Edits to a minibinder against a bacterial DUF5615 protein

The target is a bacterial DUF5615 domain-containing protein, or possibly one domain of it. The site combines an arginine-rich strand, helical surfaces bearing alanine and other nonpolar residues, and the end of the chain.

Target sequence: MKFLIDMPLSPTLSRWLTETGHDAVHASEVGLHAASDSKIIERARRETRTVVTADLDYPRLIAAAGSDSPSLILFRGGSWTEAGVRTRLAEILSALTEDEIQGSIITVDRDRVRRRRLPIA

Starting sequence of the 80-residue binder: SLAALRKRMKRAAIVFLVSQDYDPDSEEGKRLMNDPKFRAKMRNFIKREVPAAKDEALLNEIVDIVLKEFAAGQEKVPLQ

Structure prediction before any mutation:
Amino acid sequence: MKFLIDMPLSPTLSRWLTETGHDAVHASEVGLHAASDSKIIERARRETRTVVTADLDYPRLIAAAGSDSPSLILFRGGSWTEAGVRTRLAEILSALTEDEIQGSIITVDRDRVRRRRLPIA
Amino acid sequence: SLAALRKRMKRAAIVFLVSQDYDPDSEEGKRLMNDPKFRAKMRNFIKREVPAAKDEALLNEIVDIVLKEFAAGQEKVPLQ
Repeated sequence: MKFLIDMPLSPTLSRWLTETGHDAVHASEVGLHAASDSKIIERARRETRTVVTADLDYPRLIAAAGSDSPSLILFRGGSWTEAGVRTRLAEILSALTEDEIQGSIITVDRDRVRRRRLPIA
Repeated sequence: SLAALRKRMKRAAIVFLVSQDYDPDSEEGKRLMNDPKFRAKMRNFIKREVPAAKDEALLNEIVDIVLKEFAAGQEKVPLQ
């Protein structure tokens, strides 16, 4: 799968995804380190990348636009370690197919994962 | 049309709930569902996003529908 990792998450996550056979970039690696959330969303849509973030503004912006993309994986609740994010993401990628992740907002809490299909309506 | 207006109002209401990190299964979410202040914020957001949404009875109906149905638009993902 193709991923765009937002600035608050570690570049080590994109490296790990790449090592496990995915196409992942971190925002800092593609000149987006100071980019607005809208700019990151536009880039992810253009390149067909799933955004991985901890920022609640992403689901709001995607939903408000009435868009069916990009797909989003949102880590909620704070206090995630790098290893914790990686472990949870591995579990999600094992539990869901690419078709189930594409066109969805995946919300990740400590005790559960939830999926809502796009567009919001 | 009324159908198109209702659709835009429902979408605005869902966007508001997403923006508030609303969790219908939490104790806080159950409390907020019946909180007059929260419901008023929801109606006000709909009015800002959908200028044609002026009928207060319709606004209340849309808020009720969306709050009742928000959980149904989500799937739990079983993890091991």

All structures and changes in binding described here are computed from predicted interfaces, not measured. Each variant is made from the reference, the best design so far, and compared with it. Edited residues belong to the binder, and their contact partners to the target.

The first variant combines K7V and E75Y. K7, in helix 1, has no stable contact, while loop residue E75 pairs its backbone with target R115 and forms a salt bridge to it. The predicted effect is strongly negative. No reliable binding pose emerges, so loss of the salt bridge is only a possible cause.

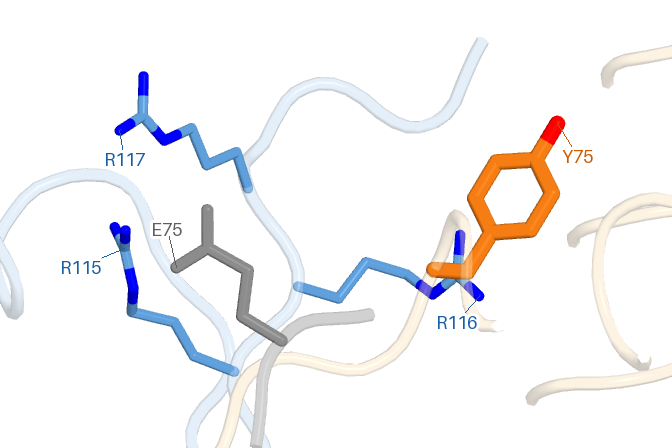
E75Y overlaid on the reference pose near target R115, R116 and R117, with the old side chain gray, the new one orange and target residues blue. Each close-up shows one of several predicted models, with close polar atoms joined by dashes; a bond that most other predictions lack is treated as absent in the text.

V18R and G73E alter residues in helices 1 and 4 that graze target P59 and target R115 and R116, respectively. This variant ranks far lower. The binder cannot be placed with confidence, perhaps because a long, positive side chain at position 18 suits neither the nonpolar surface nor nearby target R60.

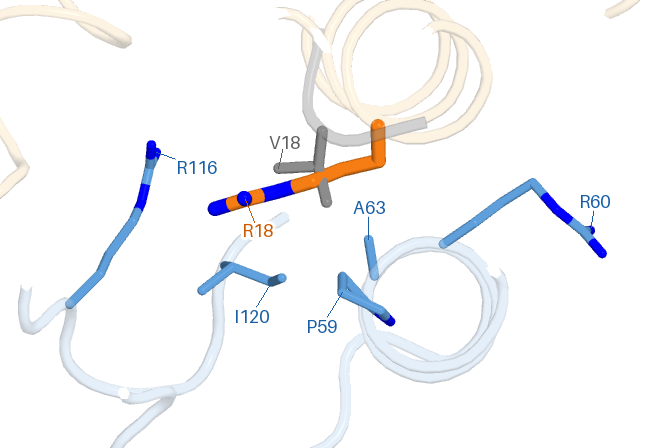
V18R with target P59, R60, A63, R116 and I120.

M33A changes a helix 2 residue with no lasting contact, and L79I changes a tail residue resting on target R88, E91 and V113. Predicted binding is about the same. I79 keeps E91 and V113 but loses R88, and binder R11 leaves target I120, suggesting that neither lost contact is essential.

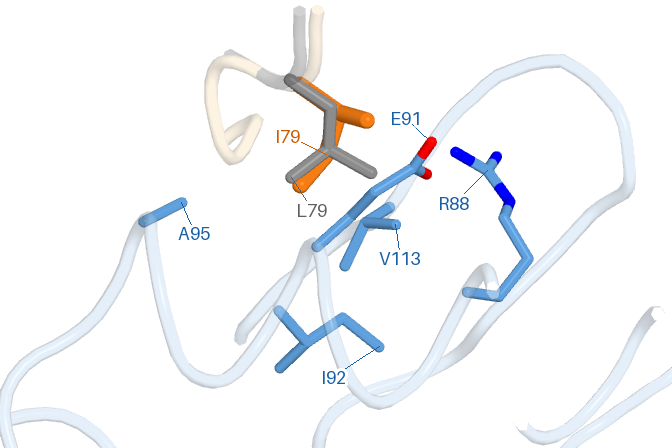
L79I with target R88, E91 and V113.

M33A is then made alone, shortening the same noncontacting methionine. The rank is essentially unchanged. Alanine also makes no stable contact, consistent with a position outside the interface.

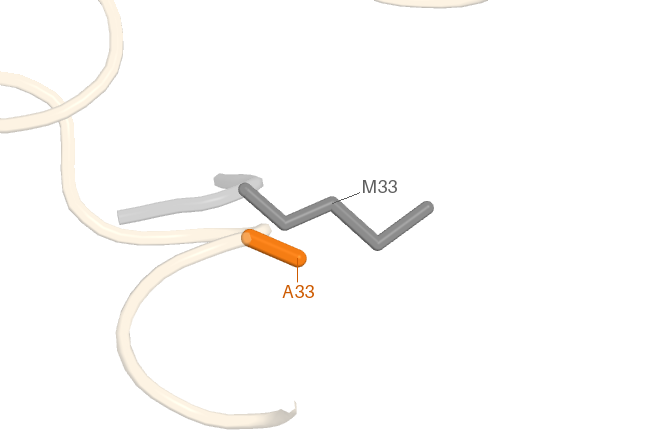
M33A, with no target residue near enough to draw.

In the pair L67F and Q74E, L67 of helix 4 has no regular partner, while loop residue Q74 lies against target R114. The calculation is indifferent to the change. F67 stays clear of the target and E74 adds a salt bridge to R114. An exposed ion pair may barely repay the cost of displacing water.

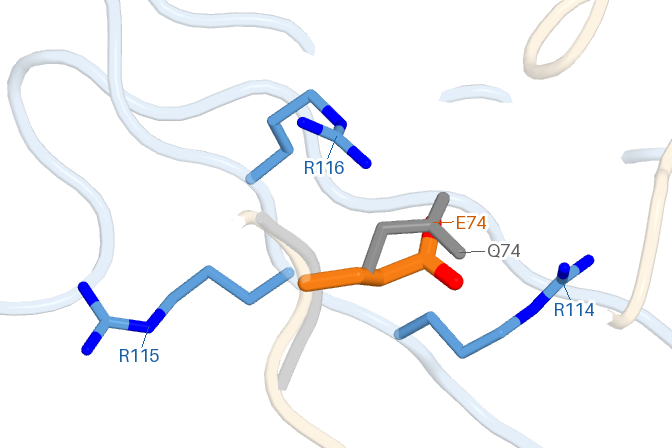
Q74E beside target R114, R115 and R116.

D23K and E75N replace two acidic loop residues, which form salt bridges with target R112 and R114 and with target R115, respectively. The pair is predicted to weaken binding greatly. No dependable pose remains. A likely reason is that lysine brings positive charge to an arginine cluster that aspartate had complemented.

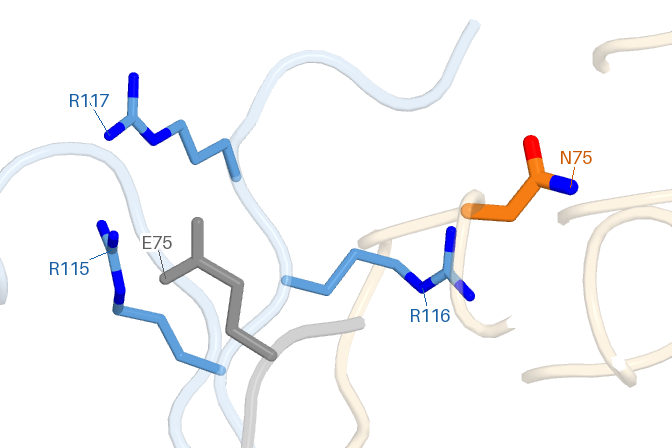
E75N overlaid on the reference pose near target R115, R116 and R117.

F70P replaces a helix 4 residue that rests on target R116 and hydrogen bonds to it through the backbone, and Q74I replaces the glutamine against target R114. The variant ranks lower. P70 has no lasting contact, while I74 touches both R114 and R116. Proline removes the aromatic packing and may distort the helix, although neither edit is tested alone.

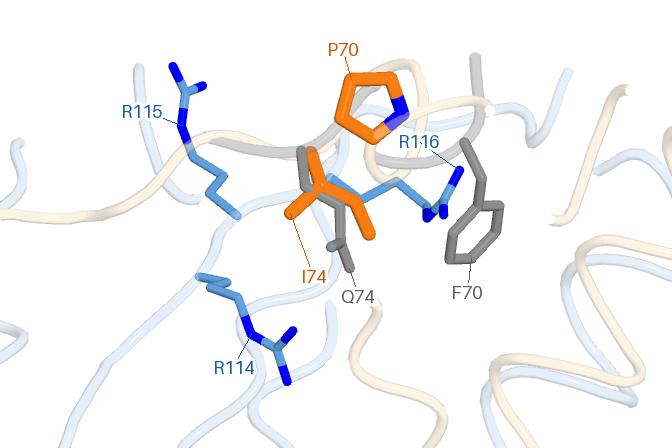
Q74I and F70P with target R114, R115 and R116.

S26D, in a loop, and R48K, in helix 3, affect residues without persistent target contacts. The predicted effect is neutral. D26 only brushes target R112. Binder D23 gains a salt bridge to target R76 but also approaches the like-charged D109, changes that may offset each other.

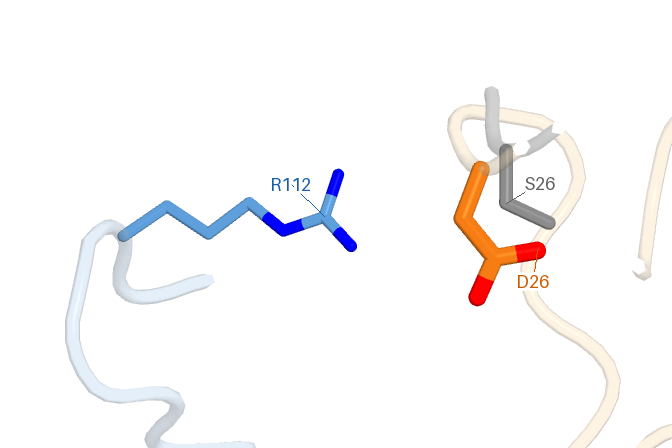
S26D near target R112.

E75N is next paired with V77R. E75 engages target R115, while V77 in the tail contacts target L96, V113 and R114 and pairs its backbone with V113. The variant ranks about level with the reference. Both backbone pairings survive, R77 lies along target A95 and L96 and hydrogen bonds to the A95 backbone, and binder L79 adds a backbone bond to target D111. The tail thus seems to rely on its main chain, and the tolerance of N75 here points to D23K in the earlier loss.

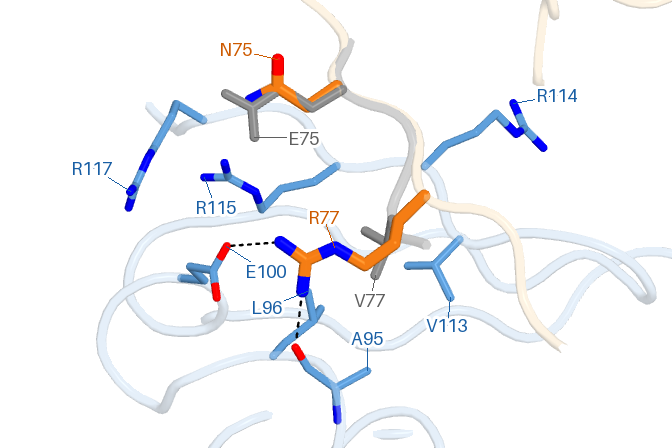
V77R and E75N with target A95, L96, V113 and R115.

V15L enlarges a helix 1 residue sitting on target A63, and G73W replaces the glycine that skims target R115 and R116. Predicted binding hardly changes. L15 also reaches target A64, and W73 covers target R116 and I120 and bonds to the R117 backbone. Binder F70 loses its backbone hydrogen bond to target R116, which may cancel these gains.

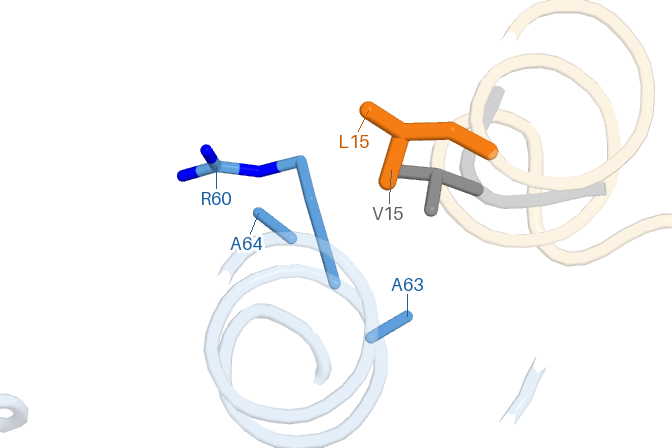
V15L with target R60, A63 and A64.

G73D and L79D put aspartate at that lightly touching glycine and at the leucine contacting target R88, E91 and V113. The result is a poorer predicted binder. D73 gains no firm contact, and D79 gives up the leucine's packing for a glancing touch on target D111. Lost nonpolar contact is a plausible cause.

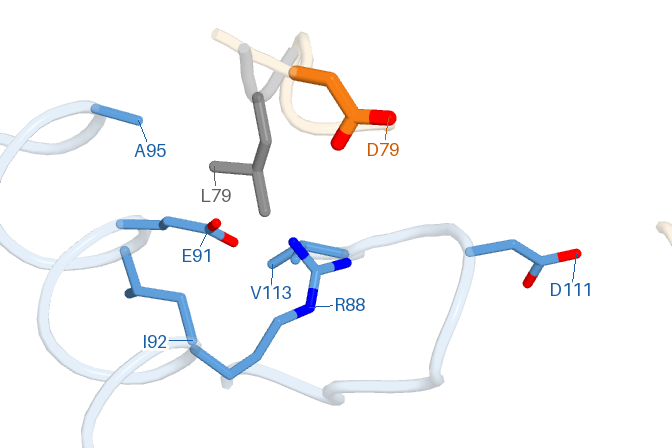
L79D with target R88, E91, D111 and V113.

R11M replaces a helix 1 arginine lying on target I120, and A52G alters a loop residue with no stable contact. The calculation favors the pair, which becomes the reference. M11 touches target A63 as well as I120, while G52 has no partner. Binder D25 gains a salt bridge to target R114 as binder D21 loses one to target R76. Methionine may suit this nonpolar patch, but neither edit is isolated.

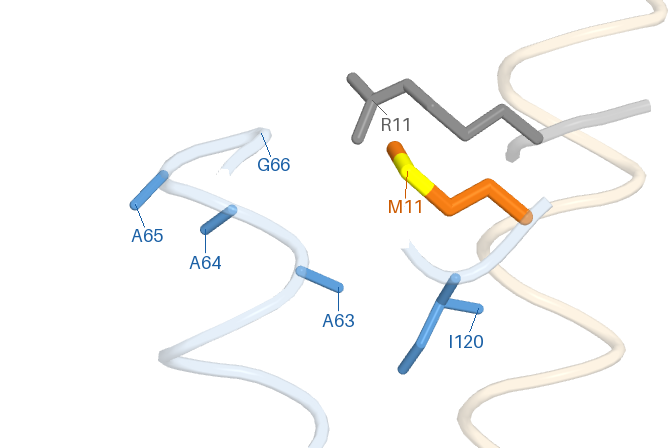
R11M with target A63, A64 and I120.

M11R and F45Y replace the methionine on target A63 and I120 and a helix 3 residue just reaching target R60. The predicted effect is negative. R11 hydrogen bonds to the target I120 backbone, and Y45 has no lasting contact. Binder V18 and S19 lose hydrogen bonds to target R76 and L56, which may contribute.

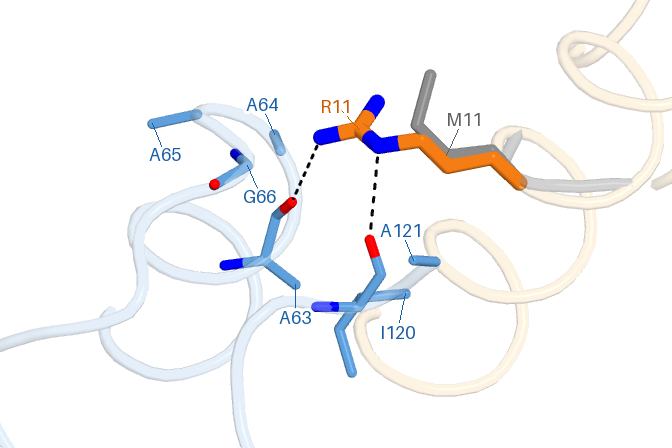
M11R near target A63, I120 and A121, with the reference binder overlaid on the variant's pose.

R48K alone exchanges one basic residue for another at a helix 3 position that does not engage the target. It ranks about the same. Lysine likewise finds no partner, as expected for a conservative edit away from the site.

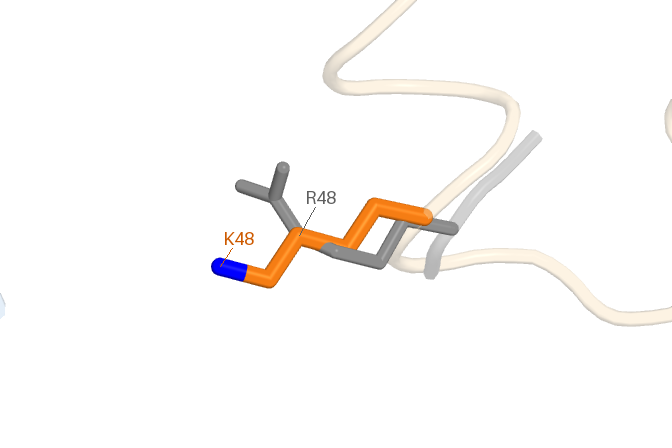
R48K, with no target residue close enough to show.

G73S adds a small polar side chain where glycine lightly meets target R115 and R116. It is predicted to strengthen binding and is carried forward. S73 hydrogen bonds to target R116 and the pose shifts: binder V15 moves from target R60 onto A63 and A64, binder V18 meets R60, and binder M11 leaves A63. The gain belongs to this single edit, probably through the new bond and the reseating of helix 1.

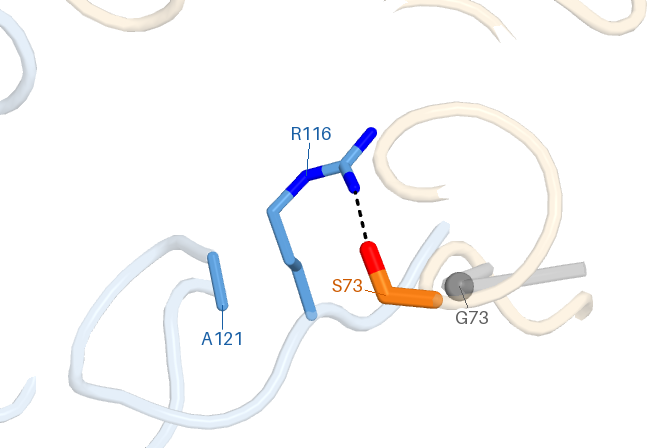
G73S with target R116 and A121.

M11R is now combined with Q74E. M11 only grazes target A63, A64 and G66, whereas Q74 hydrogen bonds to target R114 and R116. The variant is strongly disfavored. R11 bonds to the target A64 backbone and touches A121, and E74 forms salt bridges with both arginines. However, binder V18, F70 and V77 lose packing on target R60, I120 and R115, respectively, which may outweigh the added ion pairs.

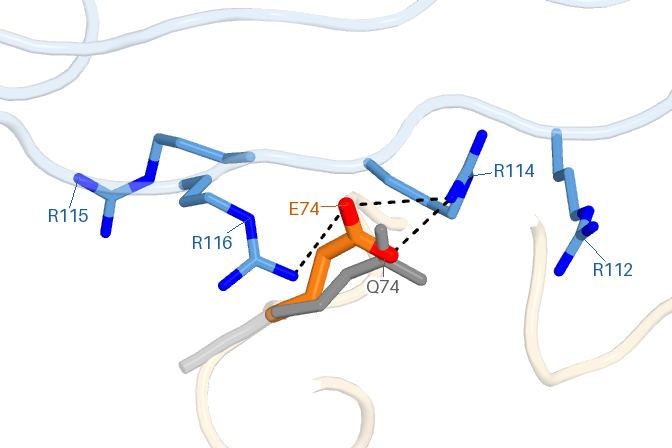
Q74E among target R112, R114, R115 and R116.

V15L and V18M enlarge two helix 1 valines, the first on target A63 and A64, the second on target P59, R60 and I120. This is a much poorer predicted binder. The pose shifts, with L15 spreading over target P59, R60, A63 and I120 and M18 reaching target I105 and R116. Binder I14 loses target A121, and binder D21 loses its salt bridge to target R76. The added bulk may displace a helix that already fits.

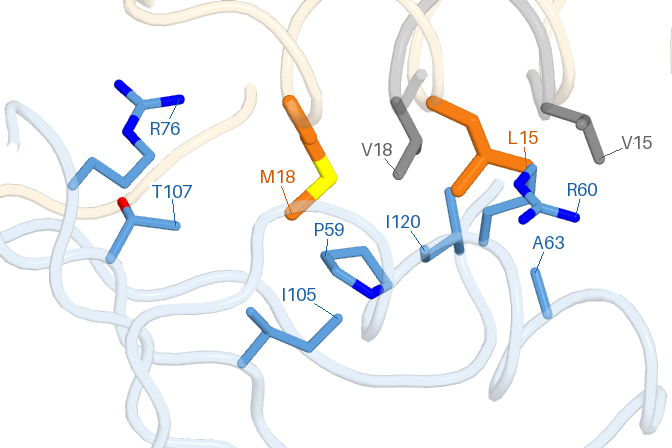
V18M and V15L with target P59, R60, A63, I105 and I120.

M11R and E69K alter two marginal contacts, M11 near target A63, A64 and G66, and E69 of helix 4 near target A121. The variant ranks higher and becomes the reference. R11 settles on target A64, K69 on target A121, and binder V18 gains target A63. Since M11R accompanied losses with other partners, E69K may be responsible, perhaps through attraction to the chain's terminal carboxylate, but it is not tested alone.

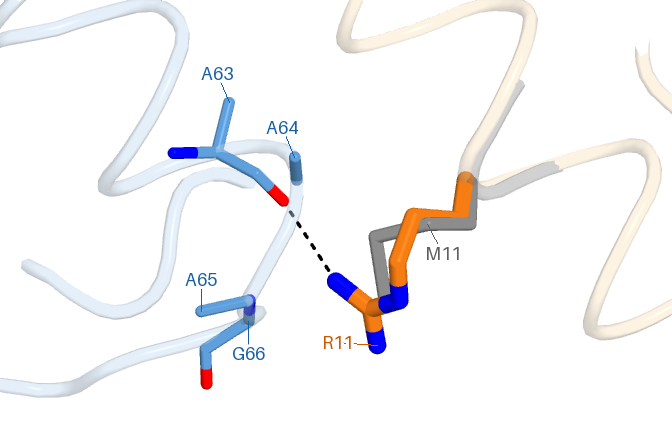
M11R with target A63, A64, A65 and G66.

Q74D and V77F replace the glutamine bonded to target R114 and R116 and the valine against target L96, V113 and R114. The pair is predicted to weaken binding. D74 forms a salt bridge to target R116, and F77 touches target L96 and R115 while keeping its backbone pairing. Binder V18 loses target I120. Again an ion pair may not compensate for disturbed packing, though either edit could be responsible.

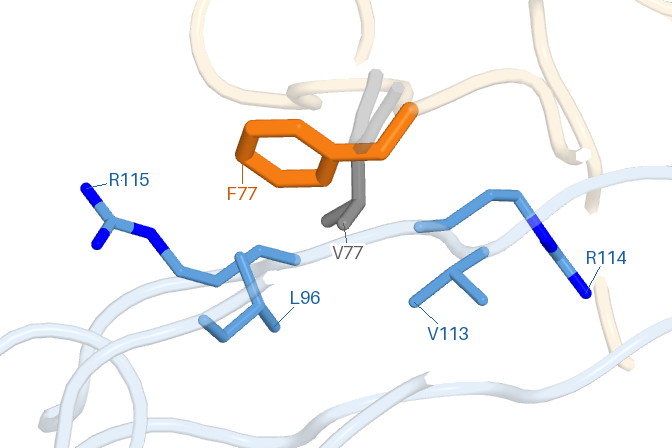
V77F with target L96, V113, R114 and R115.

The best design carries A52G, E69K and G73S, with position 11 restored to arginine. It ranks far higher than the start, and its interface is predicted with confidence.

Final sequence: SLAALRKRMKRAAIVFLVSQDYDPDSEEGKRLMNDPKFRAKMRNFIKREVPGAKDEALLNEIVDIVLKKFAASQEKVPLQ

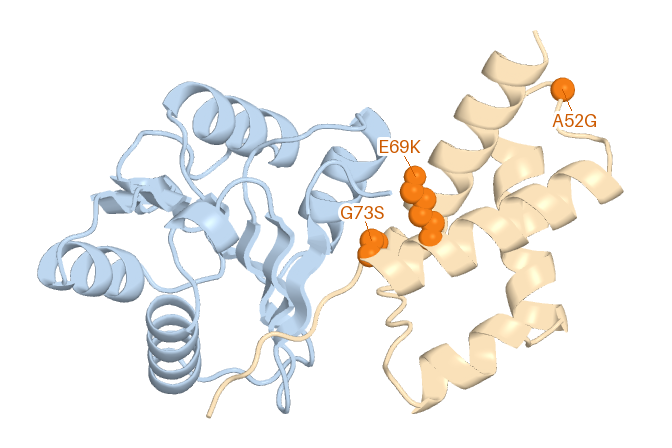
The final complex, with the target pale blue, the binder pale orange and side chains that differ from the start as orange spheres.

The predictions favor a binder with compact nonpolar residues on helix 1, where I14, V15 and V18 cover target P59, A63, A64, I120 and A121. Acidic loop residues D21 and D23 complement target R76, R112 and R114. Around target R114 and R116, the favored arrangement is packing from F70 and neutral hydrogen bonding from S73 and Q74, with K69 nearby on target A121. The tail pairs its backbone with the target strand at positions 75 and 77, and leucine or isoleucine suits position 79.

The calculation disfavors variants with positive charge at binder position 18 or 23, proline at 70, aspartate at 79, or both helix 1 valines enlarged, although all of these come from paired edits. Despite the target's many arginines, no variant adding an acid at binder position 73 or 74 improves predicted binding.